The target is the rRNA maturation RNase YbeY from Buchnera aphidicola: MNLQLDLQIHTKILNNYIPIKKFFVKWISYIFRKKKNIFITIQIVKKSKIKKLNFLYRKIYKPTNILSFSYKNIIHYNYNYIGDLVICHEIVNREACKKKISLESYWASISIHGALHLLGYRHDNNSEFKKMRDIENKSLSKLGYIDFYL

The starting design is an 81-residue minibinder: MSDLDLEGLSEEEKRFFKIARAIRSFTQLYAEYLMAGDEEKLEKLRKAFEKELKEEFKDYLSPEEIENVMNNFQPPEVKGI

A model of the two together, with the target as the first chain:
Amino acid sequence: MNLQLDLQIHTKILNNYIPIKKFFVKWISYIFRKKKNIFITIQIVKKSKIKKLNFLYRKIYKPTNILSFSYKNIIHYNYNYIGDLVICHEIVNREACKKKISLESYWASISIHGALHLLGYRHDNNSEFKKMRDIENKSLSKLGYIDFYL
Amino acid sequence: MSDLDLEGLSEEEKRFFKIARAIRSFTQLYAEYLMAGDEEKLEKLRKAFEKELKEEFKDYLSPEEIENVMNNFQPPEVKGI
Repeated sequence: MNLQLDLQIHTKILNNYIPIKKFFVKWISYIFRKKKNIFITIQIVKKSKIKKLNFLYRKIYKPTNILSFSYKNIIHYNYNYIGDLVICHEIVNREACKKKISLESYWASISIHGALHLLGYRHDNNSEFKKMRDIENKSLSKLGYIDFYL
Repeated sequence: MSDLDLEGLSEEEKRFFKIARAIRSFTQLYAEYLMAGDEEKLEKLRKAFEKELKEEFKDYLSPEEIENVMNNFQPPEVKGI
């Protein structure tokens, strides 16, 4: 597996936690472990930016913790992948605090959730939601994050 | 923004990452111009992308492959939590 991960930080908010690149590489590499060549960009953005994106693409007038952008890639699609994760660190950190979950574990769960969407997993009904959550919990356990279950 | 780390990759692997970078870069601009409602820039961007594929990737992509990339040049599918 060959991963090209581009971490872009588009915020000047200095008193908020953002994982270093090696954590994103760890989480993304695990989820994409059966793929051959992967190009993933992770953008860390302010609430105002992710709110605009959420409205533009999903027609939802509120900020969110993460958005997953899937690109159609017709060149060897089954083995190769391109995608973006856009994450609002302020929201993720606040949620981790509120849920009393460690920052690393919660960032892992959010990143894994977004990566599963990039792989085509959905939660449009209760069956799909449970299946995706079970995969998320199994992945977190395999990565050594044992301080919560979804 | 970051250069691709292509050291030690096969020619087919290098081909993928160069094309993938182009697809992503042009799709990002597409999203920006769509947000701005700028139809003229959207059309110019589409033409510039096709030109890039034909000129910079002609040794990597057949005319059929270029046509398929251009037929799938659209806003990304977006999912939330």

The binder lays its first helix across the target's strands, around Phe39, Thr41, Ile82 and Asp84. A short binder strand pairs with the target's Ser68 and Ser70, and the tail beyond it reaches target His113, His117 and His123. Every structure and outcome here is computed, with nothing measured in a lab. Each mutant carries one swap in the binder and is compared with the parent, the best design so far.

## Position 4

What does leucine 4 to isoleucine do to binding? The prediction is essentially unchanged, so the parent stays. In the binder's opening loop, Leu4 rests on target Phe39. Ile4 keeps that contact and adds target Gln4, but either hydrophobic shape seems to serve.

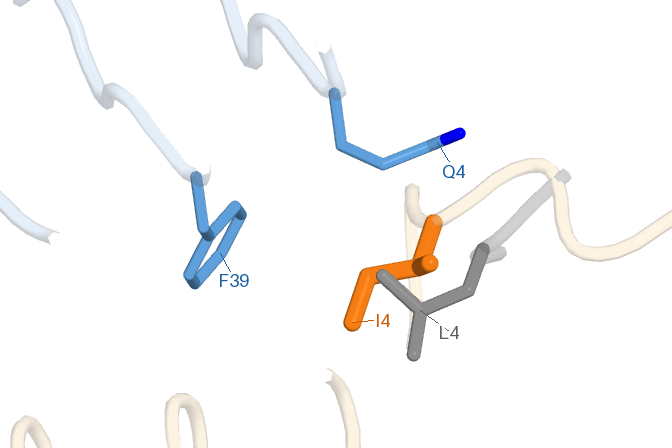
Leucine 4 to isoleucine beside target Gln4 and Phe39, with the old side chain gray, the new one orange and target residues blue. Dashes in these pictures mark polar contacts in a single prediction; some don't hold up in repeat predictions, and the text doesn't count them.

## Position 80

Does glycine 80 to tyrosine undermine the parent? Yes, predicted binding weakens, and the swap is dropped. Gly80, in the tail, makes a backbone hydrogen bond to target His117. Tyr80 keeps it, adds another to target His123 and leans on target Arg58. Far away, however, binder Asp5, Phe16 and Phe17 each lose a contact, so the bulky ring may be accommodated at the expense of the wider fit.

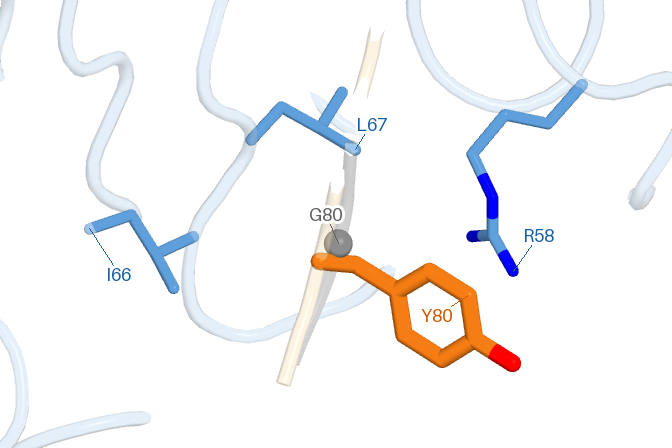
Glycine 80 to tyrosine, with target Arg58, Ile66 and Leu67.

## Position 77

Does glutamate 77 to lysine make a weaker or stronger partner? Weaker, the prediction suggests, and we keep the parent. Both residues pair the binder strand with target Ser70 through the backbone, but only Glu77 forms a salt bridge with target Arg122. Reversing the charge beside that arginine is the likely cost, though contacts near the binder's N-terminus also disappear.

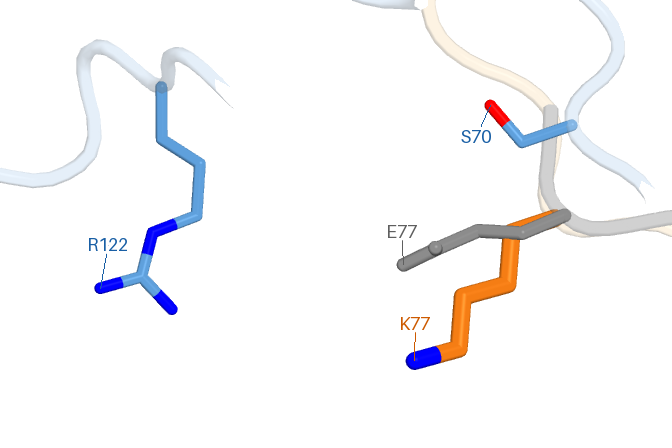
Glutamate 77 to lysine, with target Ser70 and Arg122.

## Position 31

Where does alanine 31 to valine rank in predicted binding? Level with the parent, which remains. Ala31, on the first helix, only grazes target Tyr57, whereas Val31 packs against it. There is room for the larger side chain, but no evident reward.

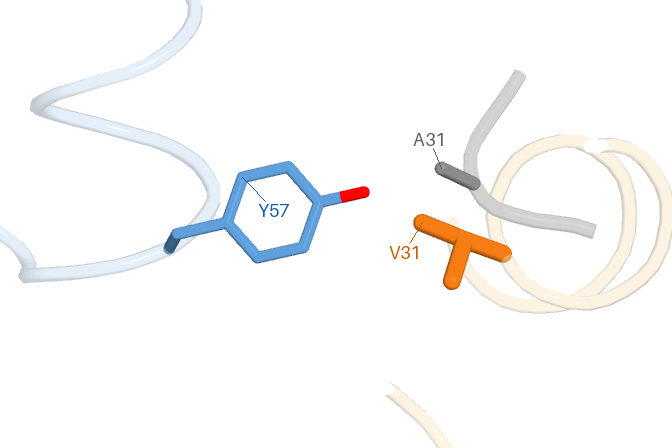
Alanine 31 to valine, with target Tyr57.

## Position 19

What should we expect from isoleucine 19 to proline? Binding is expected to diminish, and the mutant is set aside. Ile19 sits against target Ile75, while Pro19 meets target His76 in a shifted pose, and binder Leu4 loses its hold on target Phe39. Proline lacks the backbone NH that a helix needs, so it plausibly disturbs the first helix.

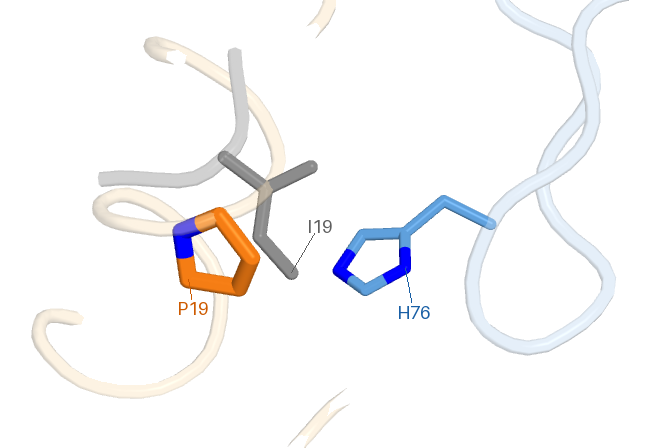
Isoleucine 19 to proline, with target His76 and the old binder laid onto the new pose.

## Position 24

How does arginine 24 to lysine affect binding? Predicted binding improves, and this mutant becomes the parent. From the first helix, Arg24 hydrogen-bonds to target Thr41, forms a salt bridge with Asp84 and packs against Tyr71. Lys24 keeps both polar links, trades Tyr71 for target Phe39 and Ile82, and adds a hydrogen bond to the backbone of target Gly83.

Lysine's compact charged tip probably fits here better than arginine's broad, flat one. Further along the helix, binder Gln28 now bonds to target Gln8, and binder Glu32 pairs with target Lys49.

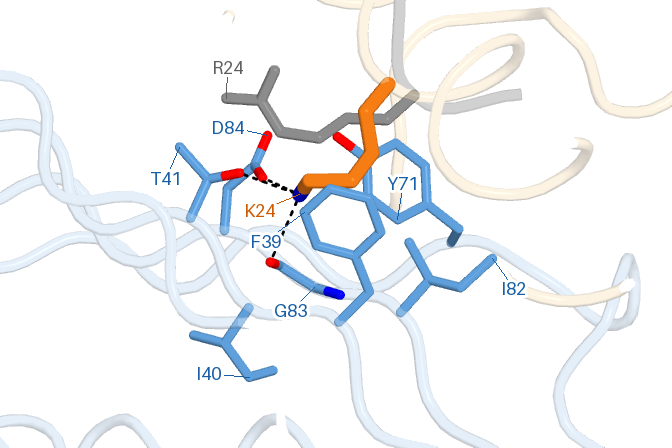
Arginine 24 to lysine, with target Phe39, Thr41, Tyr71, Ile82, Gly83 and Asp84.

## Position 79

Does lysine 79 to glutamine compromise the new parent? No, it keeps pace in the prediction, though it is not adopted. On the binder strand, Lys79 pairs with the backbone of target Ser68 and touches His117, but lies near the like charge of target Arg122. Gln79 keeps those contacts and hydrogen-bonds to the arginine. Relieving the apparent repulsion brings no net gain.

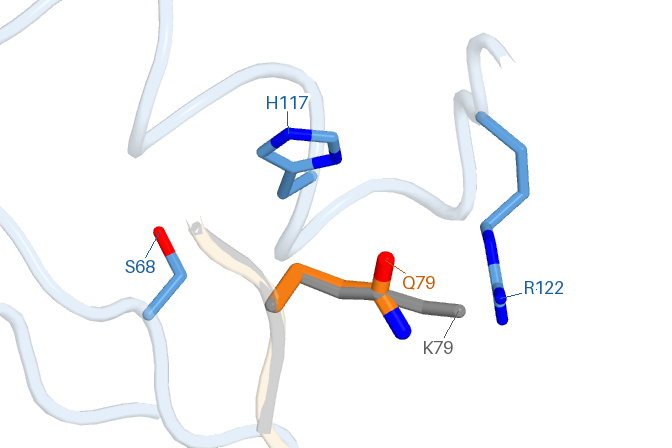
Lysine 79 to glutamine, with target Ser68, His117 and Arg122.

## Position 80 again

Is the glycine 80 to aspartate mutant a weaker or stronger partner? Apparently neither, by the prediction, so Gly80 stays. Asp80 retains the backbone bond to target His117 and adds a salt bridge with target Arg58, while binder Phe16 and Asn68 each lose a contact. A small acid seems easier to accommodate than tyrosine, although the two are tested in different parents.

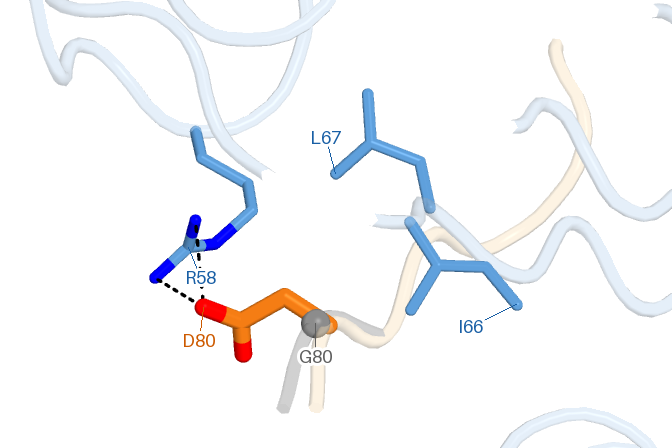
Glycine 80 to aspartate, with target Arg58, Ile66 and Leu67.

## Position 72

How does asparagine 72 to glutamine rank against the parent? About level in predicted binding, and the parent stands. Asn72, on the third helix, rests against target Ile74, whereas the longer Gln72 has no lasting contact with the target. That bit of packing appears dispensable.

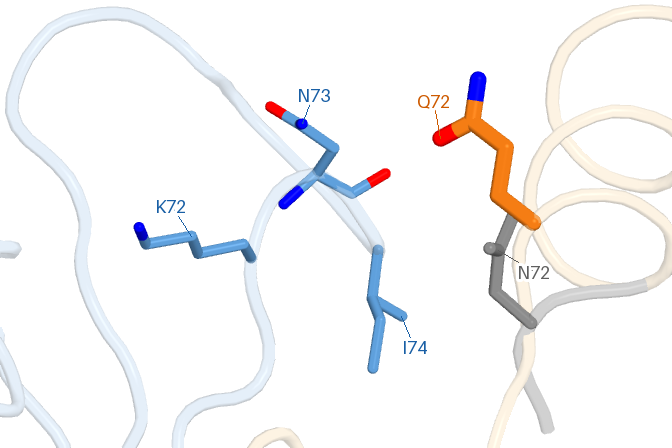
Asparagine 72 to glutamine, with target Lys72, Asn73 and Ile74.

## Position 28

In short, what is expected of glutamine 28 to histidine? It is expected to enhance binding, and it is carried forward. Gln28 hydrogen-bonds to target Gln8. His28 instead packs against target Thr41 and Asp84 and hydrogen-bonds to the aspartate. One helical turn from binder Lys24, the ring offers both a flat surface and a polar nitrogen, which probably consolidates the patch the lysine already holds.

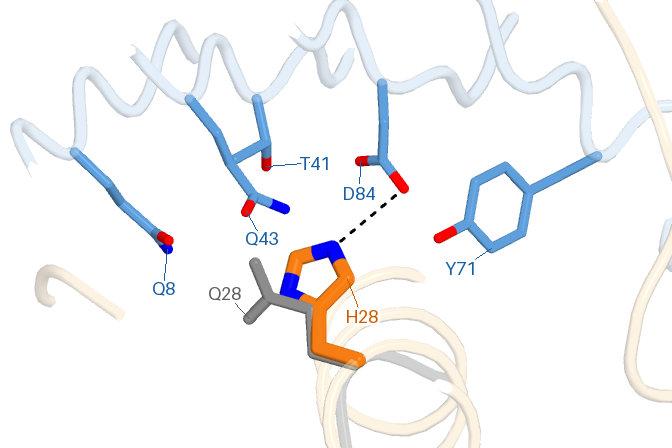
Glutamine 28 to histidine, with target Gln8, Thr41 and Asp84.

## Position 79 again

What is the effect of lysine 79 to valine? Predicted binding is about the same, and the lysine stays. In this parent, Lys79 packs against target His117. Val79 does too, and also touches target Arg122 and pairs with the backbone of target Ser68. Valine suits strands, but with charged, polar and hydrophobic residues faring alike, this side chain seems to matter little.

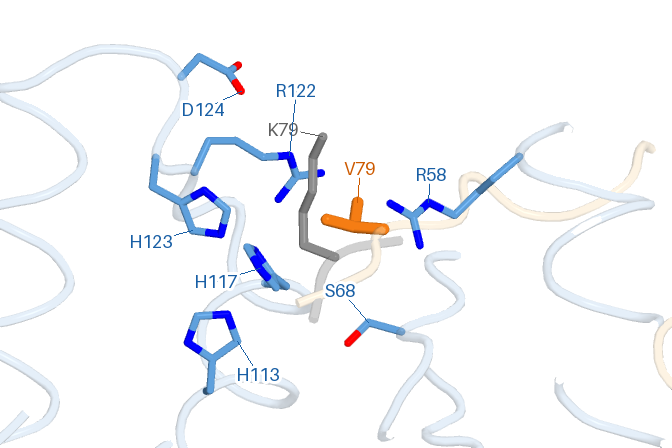
Lysine 79 to valine, with target Ser68, His117 and Arg122.

## Position 27

Does threonine 27 to serine undercut the parent? Yes, predicted binding falls, and the swap is discarded. Both side chains reach from the first helix to target Tyr71, and elsewhere binder Phe16 loses target Tyr77. Threonine's methyl group may make a snugger fit against Tyr71, but the contacts do not settle the cause.

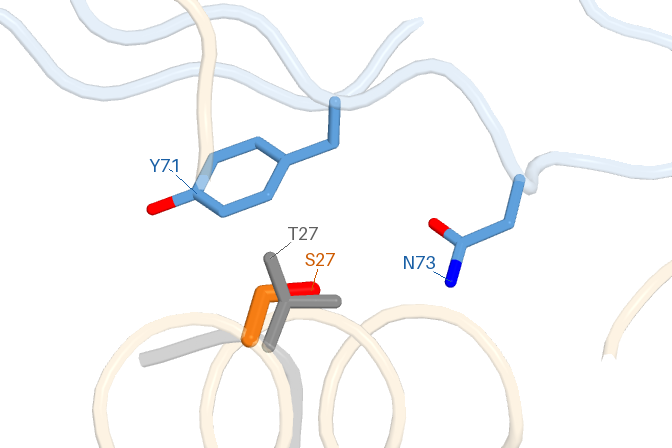
Threonine 27 to serine, with target Tyr71 and Asn73 and the old binder laid onto the new pose.

## Position 81

Does isoleucine 81 to valine give a weaker or stronger partner? Neither, as modelled, so the parent is unchanged. Ile81, the binder's last residue, packs against target His113. The shorter Val81 merely brushes it and nearby residues, which suggests that close packing at the tip contributes little.

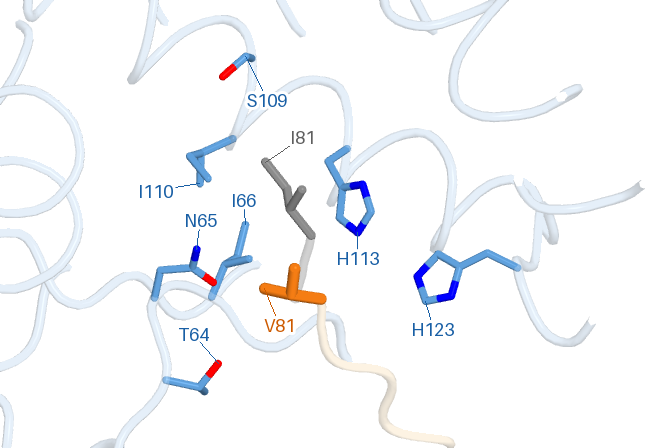
Isoleucine 81 to valine, with target Thr64, Asn65, Ile66, His113 and His123.

## Position 16

Where does phenylalanine 16 to isoleucine rank? Far below the parent in predicted binding, and we leave it behind. From the first helix, Phe16 nestles among target Asn37, Tyr77, Asn80 and Ile82. Ile16 exchanges all of these for target Tyr79, the pose shifts, and binder Leu4 and Asp5 lose their hold on target Gln4. The broad aromatic ring probably anchors the helix in a way that a smaller, branched side chain cannot.

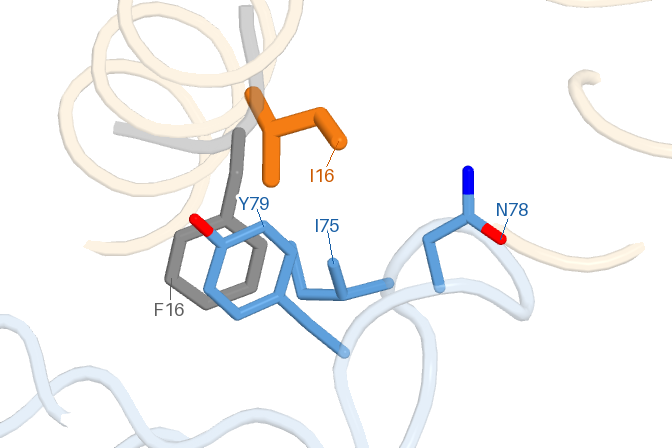
Phenylalanine 16 to isoleucine, with target Ile75, Asn78 and Tyr79 and the old binder laid onto the new pose.

## Position 75

What effect should proline 75 to valine have? It is predicted to strengthen binding, and this mutant becomes the parent. Pro75, in the loop before the binder strand, makes no consistent target contact. Val75 forms a backbone hydrogen bond to target Asn73, and binder Phe73 settles against target Ile74. Replacing proline frees a backbone NH and relaxes the loop, which may matter more than the valine side chain itself.

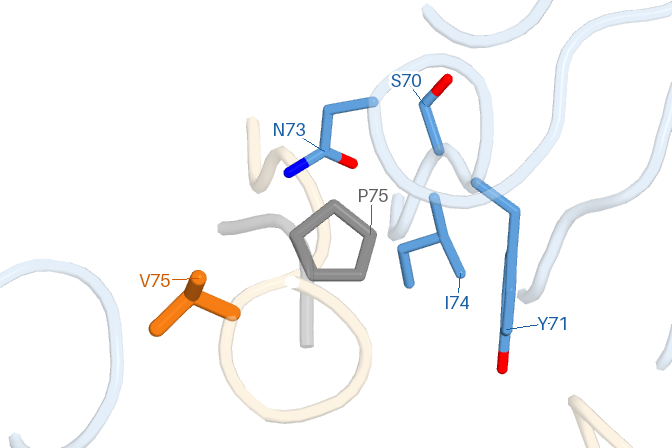
Proline 75 to valine, with target Ser70, Tyr71, Asn73 and Ile74.

## Position 72 again

How does binding respond to asparagine 72 to aspartate? It suffers badly in the prediction, and the swap is not kept. Asn72 packs against target Ile74, while Asp72 hardly reaches target Asn73, and distant binder Ser2 loses its bonds to target Asp6. Glutamine gives up the same packing without penalty in an earlier parent, so the negative charge is the likelier cause. The contacts do not explain so large a drop.

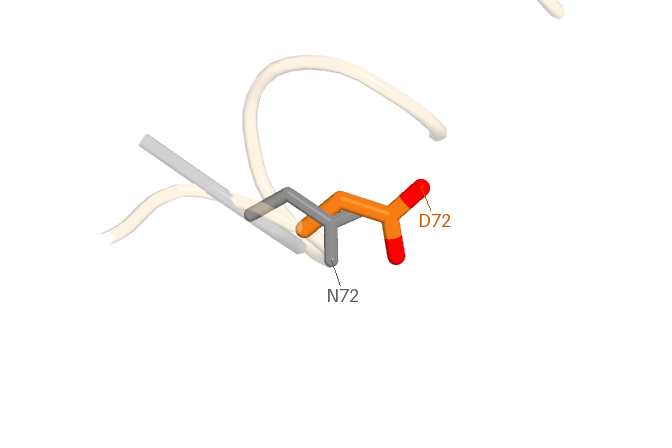
Asparagine 72 to aspartate, with the old binder laid onto the new pose and no target residue close enough to draw.

## What the target wants

The best design combines arginine 24 to lysine, glutamine 28 to histidine and proline 75 to valine, and it ranks far above the start, with a confidently predicted interface: MSDLDLEGLSEEEKRFFKIARAIKSFTHLYAEYLMAGDEEKLEKLRKAFEKELKEEFKDYLSPEEIENVMNNFQVPEVKGI

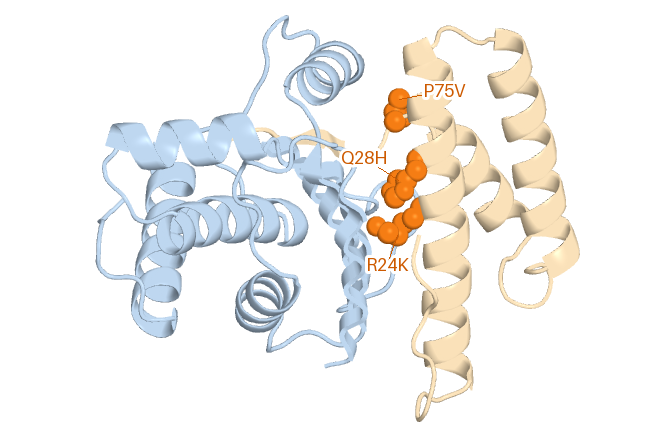
The whole final complex, with the target pale blue, the binder pale orange and the side chains that differ from the start as orange spheres.

On the binder's first helix, the predictions favor an aromatic anchor at 16 and a helix-compatible hydrophobic residue at 19. They favor lysine at 24 and histidine at 28, both engaging target Thr41 and Asp84, with threonine at 27 against target Tyr71. Binder Phe17 and Val78 also pack broadly, against the target's Phe39 and Tyr57 regions respectively, though neither is varied.

Around the binder strand, the predictions favor valine over proline at 75, backbone pairing with target Ser68 and Ser70, and an acid at 77 facing target Arg122. Binder position 72 does best with a neutral amide, and 80 with a small residue. Positions 4, 31, 79 and 81 tolerate the swaps tried, and extra contacts alone are no promise of improvement.

The predictions argue against losing the ring at binder position 16 or placing aspartate at 72, above all. They also disfavor proline at 19, serine at 27, a positive charge at 77 and a bulky ring at 80.